The target is the substrate-binding domain of a LysR-type protein from Lactococcus piscium. Its binding site combines aromatic and aliphatic side chains with charged residues, exposed strands and polar loops.

Target sequence: MSDMAETRKTIDAYYLASPLIDDVQCAYFFVNRDETCPFRQQTLAEFAKDKVVIELDSFENIITCIEAGQGIALLPGYLTETKKLQKWEETSRPITYYSYE

The starting design is a 94-residue minibinder with three helices.

Starting sequence: NEERELYRRFIEIMEPILDPLEDIAEKILKDKKAKTKEEKKKKKEVKKNFDDFKDLLELFIIMFGTSGKGSEADARDLLRSARRLIRAIKRALN

The predicted pose of the binder on its target:
């Protein structure tokens, strides 16, 4: 329904990586295959020219890969509270989305 | 517009489930009666699956809220995560 109430929300995203990662300079960046994904769009804008960016089908796959030390992904910061991940940089990237109620 | 209608229906289905599921999981996690090794293991399993489910749910909401659609793979993963959490809760309540 086009008449759904919309609430504008913003979250802080960070490039997250496992403490197990060996060499961040050579690390892969993982993005969701969905072309409309805001985390993907930001990552490609920052790194597509300089780094190897790998597409995965889902966020669960991305999280699994980066927890295993295979690379870096731009994800919401709250994941550091529940996953074995740390912020690669302290600078956040704001992601805006609309919640429909 | 069709994708927004699917998003709204998905949220309407999930929201009634989320609050009771969260309430039950939190009650299990607050319960200090877990004394055996097996009971503590079941509690940890509920914690892990609850965290996984909530993390994926929020990611799905963000994705849907930016494009008006989510990926089939992410939706499938979210449903699997909900089923894992339900099973962990059932084991912990026995």
């Amino acid at each position: 329904m086009s008449d759904m109430a919309e609430t504008r929300k913003t979250i802080d995203a960070y490039y997250l990586a496992s403490p197990l990662i060996d060499d961040v300079q050579c690390a892969y960046f993982f993005v969701n295959r969905d072309e409309t994904c805001p985390f993907r769009q930001q990552t490609l804008a920052e790194f597509a020219k300089d780094k190897v960016v790998i597409e995965l089908d889902s966020f669960e796959n991305i999280i699994t890969c980066i927890e295993a030390g295979q690379g870096i992904a731009l994800l919401p910061g709250y994941l550091t509270e529940t996953k074995k991940l740390q912020k690669w940089e302290e600078t956040s990237r704001p992601i805006t989305y609309y919640s429909y109620e | 517009n069709e994708e927004r209608e699917l998003y709204r229906r998905f949220i309407e289905i999930m929201e009634p489930i989320l609050d009771p599921l969260e309430d039950i999981a939190e009650k299990i996690l607050k319960d200090k009666k877990a004394k055996t090794k097996e009971e503590k293991k079941k509690k940890k399993e509920v914690k892990k699956n609850f965290d996984d489910f909530k993390d994926l749910l929020e990611l799905f909401i963000i994705m849907f809220g930016t494009s008006g659609k989510g990926s089939e793979a992410d939706a499938r993963d979210l449903l699997r995560s909900a089923r894992r959490l339900i099973r962990a809760i059932k084991r912990a309540l026995n």

Binder helix 2 lies across the target's Phe39, Phe59, Pro76 and Tyr97, helix 3 faces target Asp57 to Glu60, and helix 1 reaches target Tyr100. Every structure and every shift in binding described here comes from computation, with no measurement to confirm it. Each trial changes the binder and is compared with the best design so far, called the reference.

## Trial 1: Positions 8 and 59

Problem: What happens with R8P in helix 1 and L59R in helix 2?

Solution: The pair is predicted to be strongly deleterious, and no reliable complex emerges. In the reference, binder Arg8 touches target Met4, while Leu59 nestles against target Phe39, Phe59 and Pro76. A charge probably suits that greasy patch poorly, and proline may also disrupt helix 1.

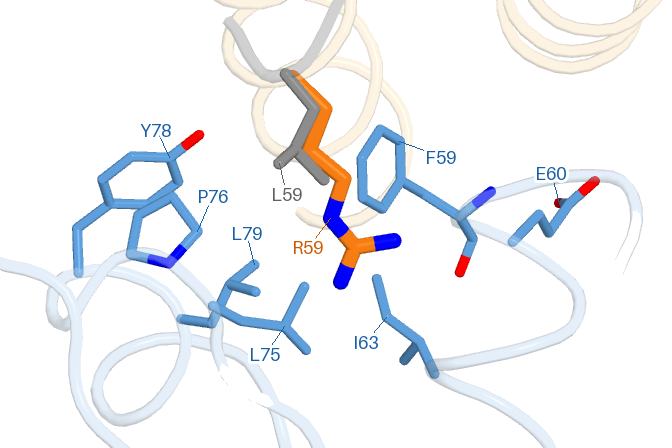
L59R overlaid on the reference pose near target Phe59, Pro76 and Tyr78, with the old side chain gray, the new one orange and target residues blue. In every panel, a dashed line is a polar contact in that particular model; a bond that most other predictions lack is treated as absent in the text.

## Trial 2: Positions 56 and 63

Problem: How do L56H and M63L, both in helix 2, affect the design?

Solution: By the model, it is less likely to bind. His56 still meets target Glu60. Leu63 keeps target Cys37 and Phe59 but loses Asp34, perhaps lacking methionine's reach, and binder Leu59 leaves target Phe39.

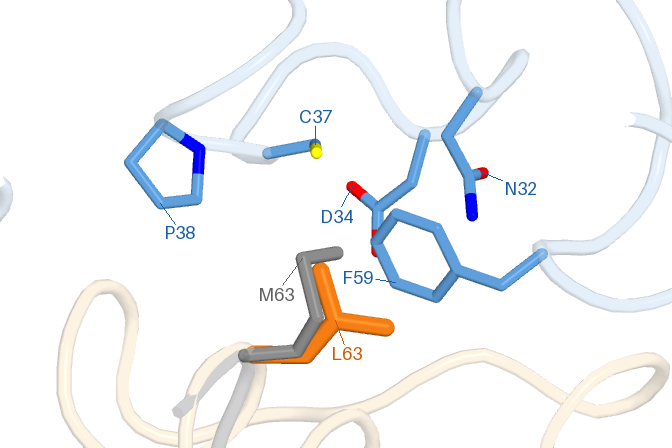
M63L beside target Asp34, Cys37 and Phe59.

## Trial 3: Positions 8, 24 and 72

Problem: What follows from R8K and I24E in helix 1, with E72L in helix 3?

Solution: The set is predicted to be neutral. Lys8 touches target Met4 as arginine does, and positions 24 and 72 make no lasting target contact in either form. Binder Thr66 loses target Tyr97 at no evident cost. The reference stays.

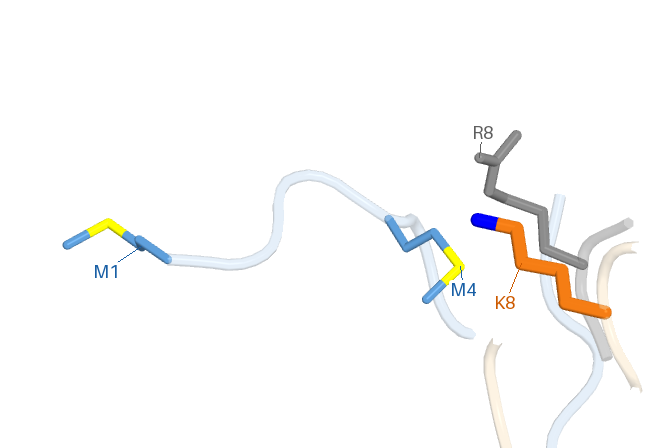
R8K near target Met1 and Met4.

## Trial 4: Positions 7, 61 and 74

Problem: How does the binder fare with Y7F, I61P and D74E, one in each helix?

Solution: A deleterious effect is predicted. Phe7 loses tyrosine's contact with target Tyr100, while Glu74 preserves hydrogen bonds to target Asn32 and the Phe59 backbone. Position 61 only grazes the target, but proline may distort helix 2. Despite some new contacts there, binder Gly65 loses its backbone hydrogen bond with target Tyr98, and Leu59 loses target Phe39.

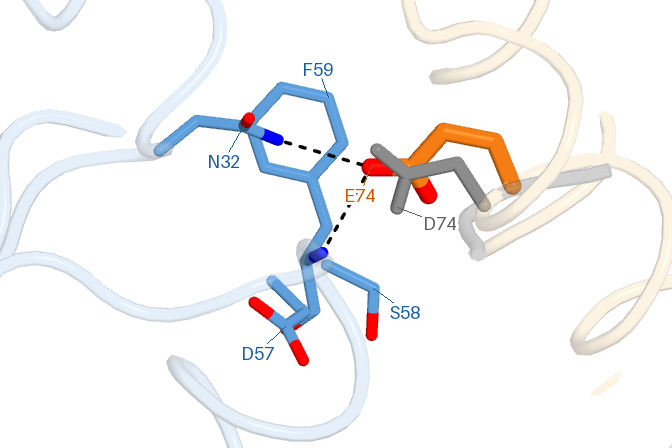
D74E among target Asn32, Ser58 and Phe59.

## Trial 5: Positions 8, 52 and 73

Problem: What do R8Y, D52F and A73L do, again spanning all three helices?

Solution: Together they make binding less likely in the model. Phe52 lies against target Glu60, Ile63 and Lys83, but forfeits aspartate's salt bridge to that lysine, a plausible cost. Tyr8 only brushes target Met4 and Tyr100, and Leu73 meets target Asp57 as alanine does.

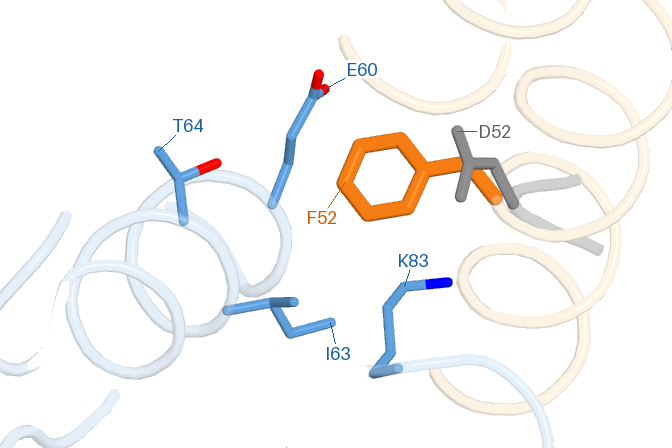
D52F near target Glu60, Ile63 and Lys83.

## Trial 6: Positions 69 and 77

Problem: What is the effect of K69R in the loop after helix 2 and D77S in helix 3?

Solution: The pair is predicted to be beneficial and enters the reference. Binder Asp77 hydrogen-bonds to target Ser58 but sits close to the similarly negative Glu60. Ser77 hydrogen-bonds to that glutamate instead, probably relieving repulsion. Arg69 also grazes target Thr36, and binder Leu56 gains target Phe59, so the credit cannot be assigned to one change.

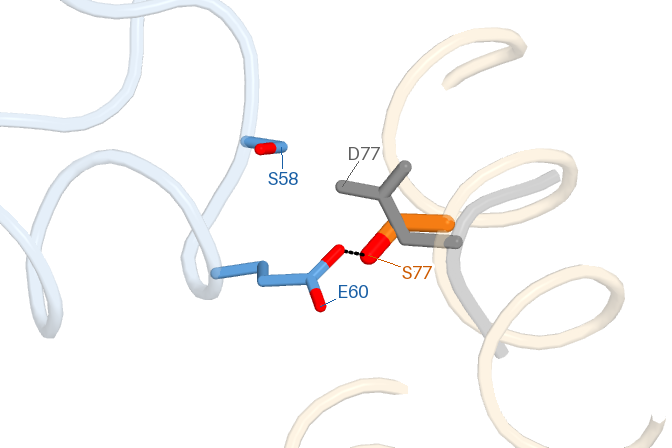
D77S beside target Ser58 and Glu60.

## Trial 7: Positions 4, 64 and 69

Problem: What comes of R4K in helix 1, F64Y in helix 2 and R69K in the loop?

Solution: The model finds binding about as likely, so the reference stands. Lys4 loses arginine's hydrogen bond to target Tyr100, while Tyr64 touches that ring as phenylalanine does. Lys69 still grazes target Thr36. Tolerance of this reversal suggests that Ser77 explains the preceding gain.

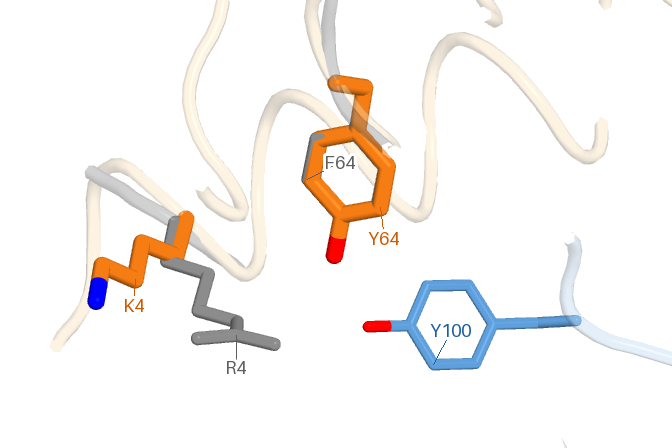
R4K and F64Y around target Tyr100.

## Trial 8: Positions 56 and 67

Problem: How does helix 2 respond to L56I and S67T?

Solution: These changes are predicted to be deleterious. Ile56 keeps target Glu60 but loses Phe59. Thr67 still touches target Thr36, without serine's hydrogen bond. Both new side chains branch near the backbone, which may limit their fit.

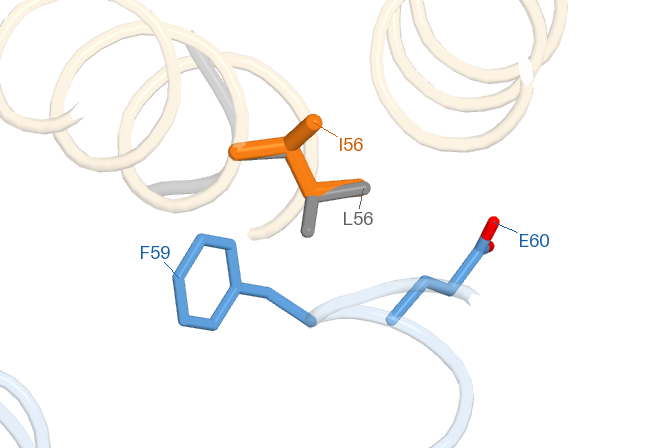
L56I next to target Phe59 and Glu60.

## Trial 9: Positions 56 and 58

Problem: What if L56I is paired with E58K in the same helix?

Solution: Binding is again less likely, by the model. Lys58 rests on target Tyr78 as glutamate does, and binder Arg8 gains target Met4. Ile56 once more misses target Phe59, suggesting that leucine's shape matters, although the charge reversal could contribute.

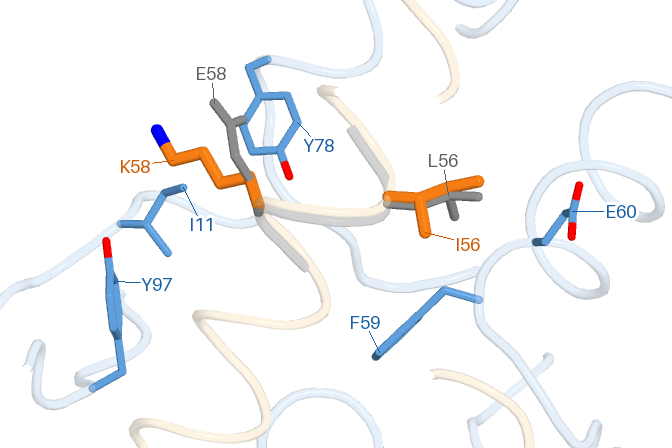
L56I and E58K with target Phe59, Glu60 and Tyr78.

## Trial 10: Positions 41, 66 and 78

Problem: Where do K41E and T66A in helix 2, plus L78V in helix 3, leave the design?

Solution: It is more likely to bind, by the model, and all three changes join the reference. Ala66 retains threonine's contacts with target Pro38 and Tyr97, and a small, helix-favoring residue may suit that spot. Positions 41 and 78 make no lasting target contact. Binder Arg4 and Phe64 lose target Tyr100, and Glu58 loosens from target Tyr78, so the contacts do not explain the gain.

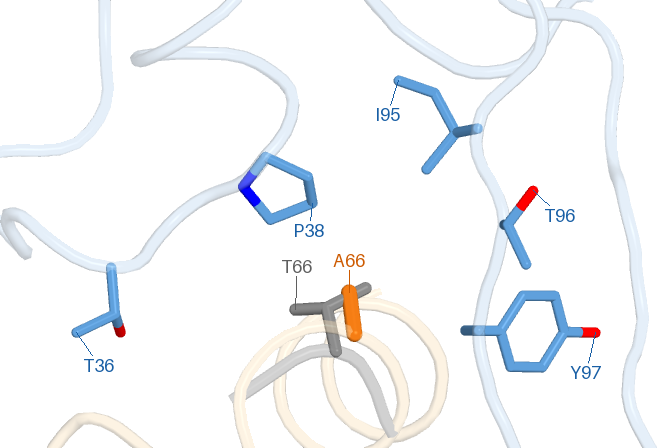
T66A beside target Pro38 and Tyr97.

## Trial 11: Positions 8 and 67

Problem: What results from R8Q in helix 1 and S67A in helix 2?

Solution: The predicted effect is neutral, and neither change is kept. Gln8 only brushes target Tyr100, where arginine now rests. Ala67 touches target Thr36 without a hydrogen bond. That bond appears dispensable, strengthening the suspicion of Ile56 in trial 8.

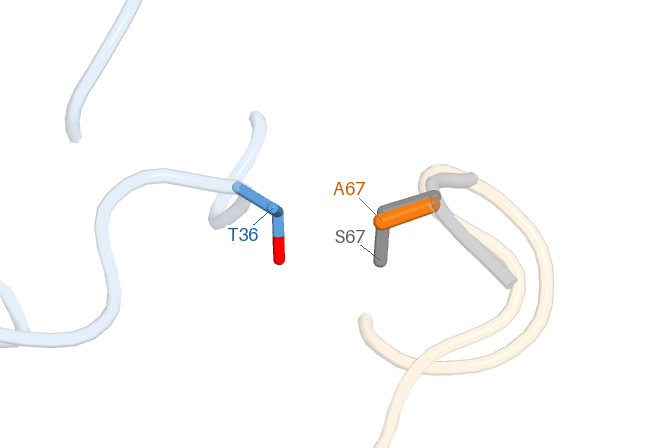
S67A next to target Thr36.

## Trial 12: Positions 8, 63 and 70

Problem: What happens when R8Q accompanies M63Q in helix 2 and G70V in the loop?

Solution: The combination is predicted to be neutral, leaving the reference in place. Gln63 keeps target Cys37 and Phe59 and hydrogen-bonds to Asp34, so a long polar side chain seems able to replace methionine. Gln8 shifts to target Met4, Val70 loses glycine's faint contact with target Asp34, and binder Asp55 and Glu58 gain target Tyr78.

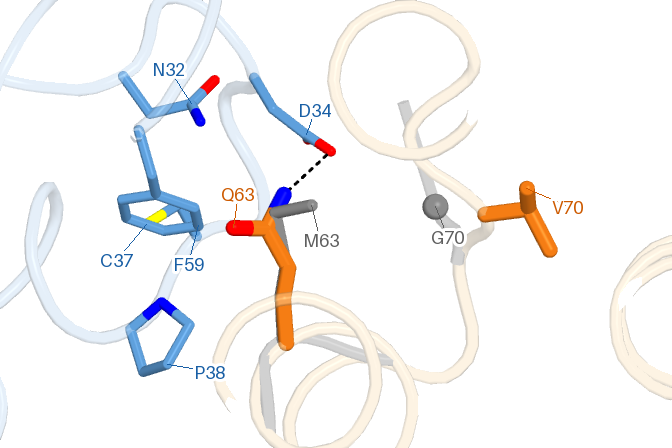
M63Q and G70V near target Asp34, Cys37 and Phe59.

## Trial 13: Positions 69, 71 and 74

Problem: How do R69D and S71T in the loop combine with D74E in helix 3?

Solution: Predicted binding is essentially unchanged, and the reference remains. Asp69 loses target Thr36, while Thr71 meets target Asp34 more firmly than serine does. Glu74 keeps aspartate's hydrogen bonds to target Asn32 and the Phe59 backbone. Either acid seems to serve, pointing toward the other changes in trial 4.

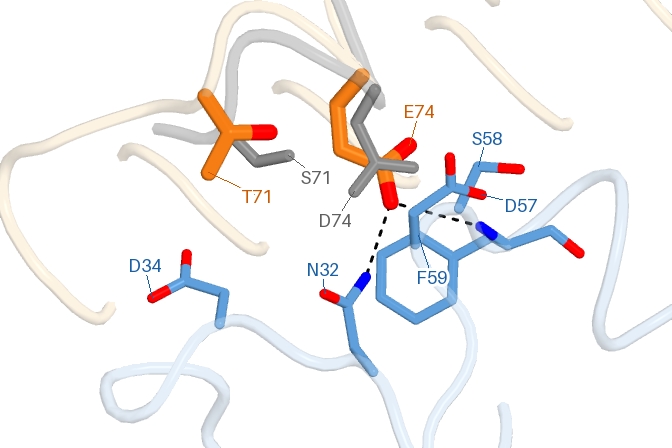
D74E and S71T near target Asn32, Asp34 and Phe59.

## Trial 14: Positions 51 and 62

Problem: What do D51L and I62Y bring to helix 2?

Solution: They are predicted to be deleterious. Leu51 touches target Thr82 as aspartate does. Tyr62 keeps isoleucine's partners, target Ile11, Phe39 and Tyr97, and adds Pro76 and a hydrogen bond to Tyr78. The extra contacts do not explain the decline. The ring may crowd this hollow, or leucine may suit its polar neighbor poorly.

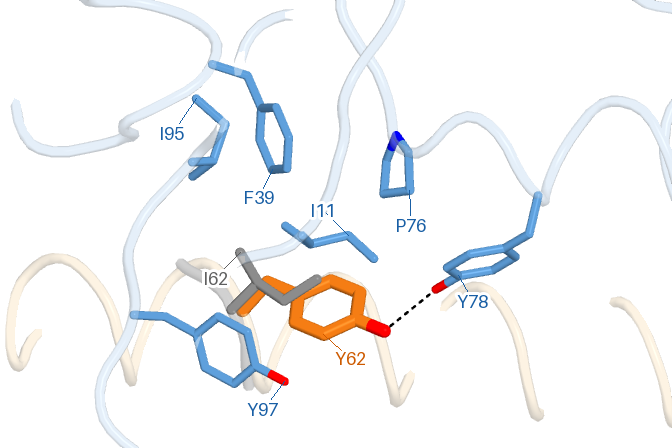
I62Y among target Ile11, Phe39, Tyr78 and Tyr97.

## Trial 15: Positions 56, 61 and 69

Problem: What follows from L56Y and I61W in helix 2, with R69H in the loop?

Solution: The model makes this variant less likely to bind. Tyr56 keeps target Glu60 but loses Phe59, and binder Leu59 leaves target Phe39, although Phe64 regains target Tyr100. Trp61 merely brushes target Tyr97, and His69 loosens from target Thr36. Poorer packing against the target's phenylalanines is a plausible cause.

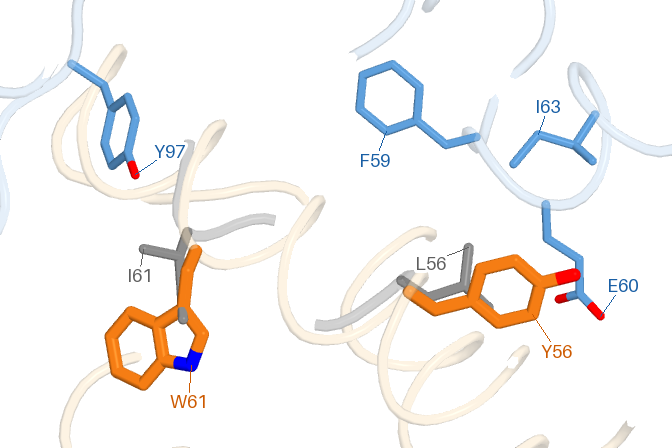
L56Y and I61W with target Phe59, Glu60 and Tyr97.

## Trial 16: Positions 62, 66 and 77

Problem: How does the design fare with I62W and A66M in helix 2 and S77H in helix 3?

Solution: A strongly deleterious effect is predicted, with no dependable binding arrangement. In the reference, Ile62 sits against target Ile11, Phe39 and Tyr97, Ala66 against target Pro38 and Tyr97, and Ser77 against target Glu60. Every replacement is larger, so crowding is possible, though its location is unknown.

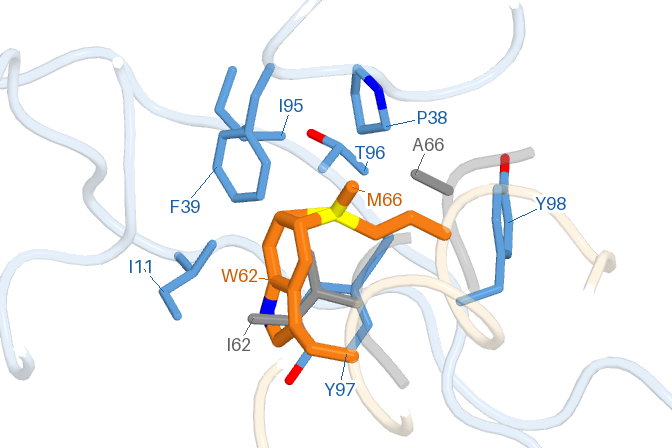
I62W and A66M near target Pro38, Phe39 and Tyr97.

## Trial 17: Positions 51, 58 and 65

Problem: What is the effect of D51L, E58F and G65V along helix 2?

Solution: Binding becomes far less likely, by the model. Leu51 keeps target Thr82, and Phe58 leans more firmly on target Tyr78. Val65 presses against target Tyr97, Tyr98 and Ser99, but glycine's backbone hydrogen bond with Tyr98 disappears. Having no side chain probably lets glycine bring the two backbones together.

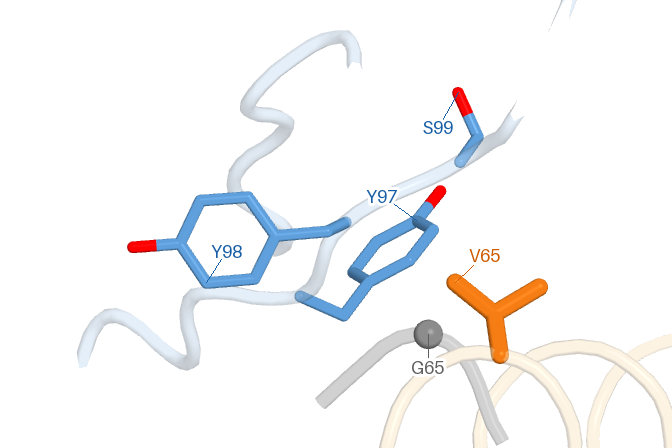
G65V against target Tyr97, Tyr98 and Ser99.

## Trial 18: Positions 56 and 59

Problem: What happens with L56A and L59S on neighboring turns of helix 2?

Solution: The pair is predicted to be strongly deleterious. Ala56 loses target Phe59 and Glu60. Ser59 keeps target Phe59 and hydrogen-bonds to Tyr78, but gives up Phe39 and Pro76. The new polar contacts apparently cannot replace the nonpolar surface the leucines bury.

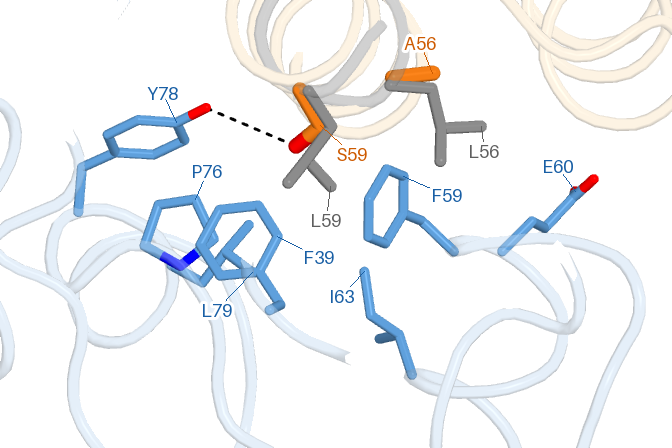
L59S and L56A near target Phe39, Phe59, Pro76 and Tyr78.

## Trial 19: Positions 55, 59 and 65

Problem: What comes of D55E, L59N and G65R, all in helix 2?

Solution: The variant is far less likely to bind, by the model, which finds no convincing complex. In the reference, Asp55 touches target Leu79, hydrogen-bonds to Thr82 and forms a salt bridge with Lys83. Glutamate could upset that geometry, Asn59 brings polarity to a greasy patch, and Arg65 may obstruct the approach to target Tyr98. Their separate effects are unknown.

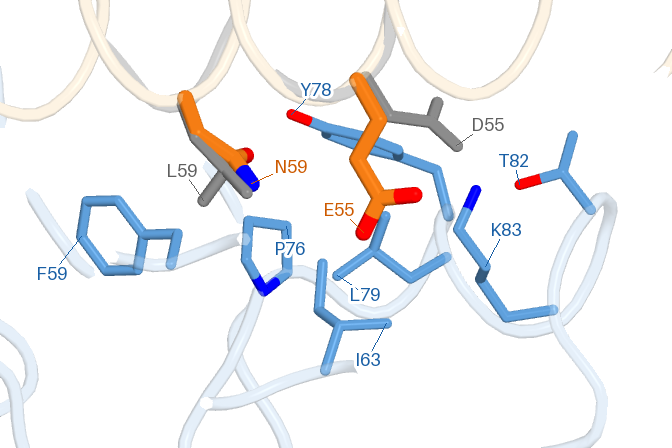
L59N and D55E overlaid on the reference pose near target Phe59, Pro76, Thr82 and Lys83.

## The resulting design

The best design is the reference from trial 10, carrying K41E, T66A, K69R, D77S and L78V. Its interface is predicted with confidence, and by the model it is more likely to bind than the starting design.

Final sequence: NEERELYRRFIEIMEPILDPLEDIAEKILKDKKAKTKEEKEKKKEVKKNFDDFKDLLELFIIMFGASGRGSEADARSVLRSARRLIRAIKRALN

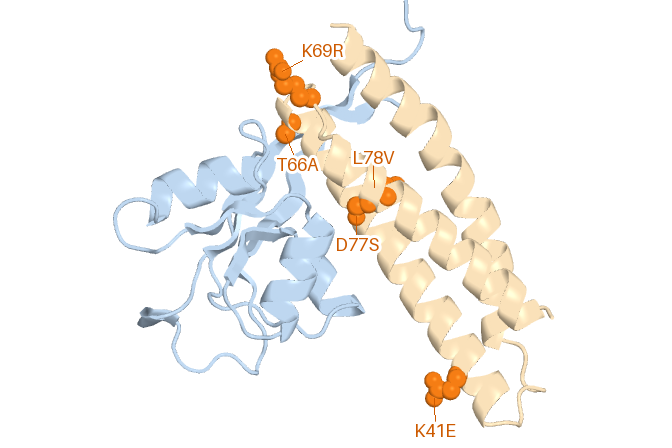
The final complex, with the target pale blue, the binder pale orange and side chains that differ from the start as orange spheres.

## What this target wants

The predictions favor a closely fitted nonpolar face on helix 2, though grouped changes make each preference an inference. Binder Leu56 and Leu59 cover target Phe59, and Leu59 and Ile62 meet target Phe39. Position 63 suits long, flexible methionine or glutamine. Gly65 permits a backbone hydrogen bond with target Tyr98, beside a small residue such as Ala66.

Around this face, the predictions favor complementary polar groups: binder Asp52 and Asp55 near target Lys83, either acid at 74 near target Asn32, and uncharged Ser77 beside target Glu60. Binder Arg80 and Arg84 also form salt bridges with that glutamate, but are never varied. Binder positions 4, 8 and 69 appear more forgiving.

The predictions argue against polar residues at binder position 59, replacing Leu56, large rings at 62, bulky side chains at 65, an acid at 77 and proline within the contacting helices. Extra contacts alone are a poor guide, since several variants gain them and still bind less well in the model.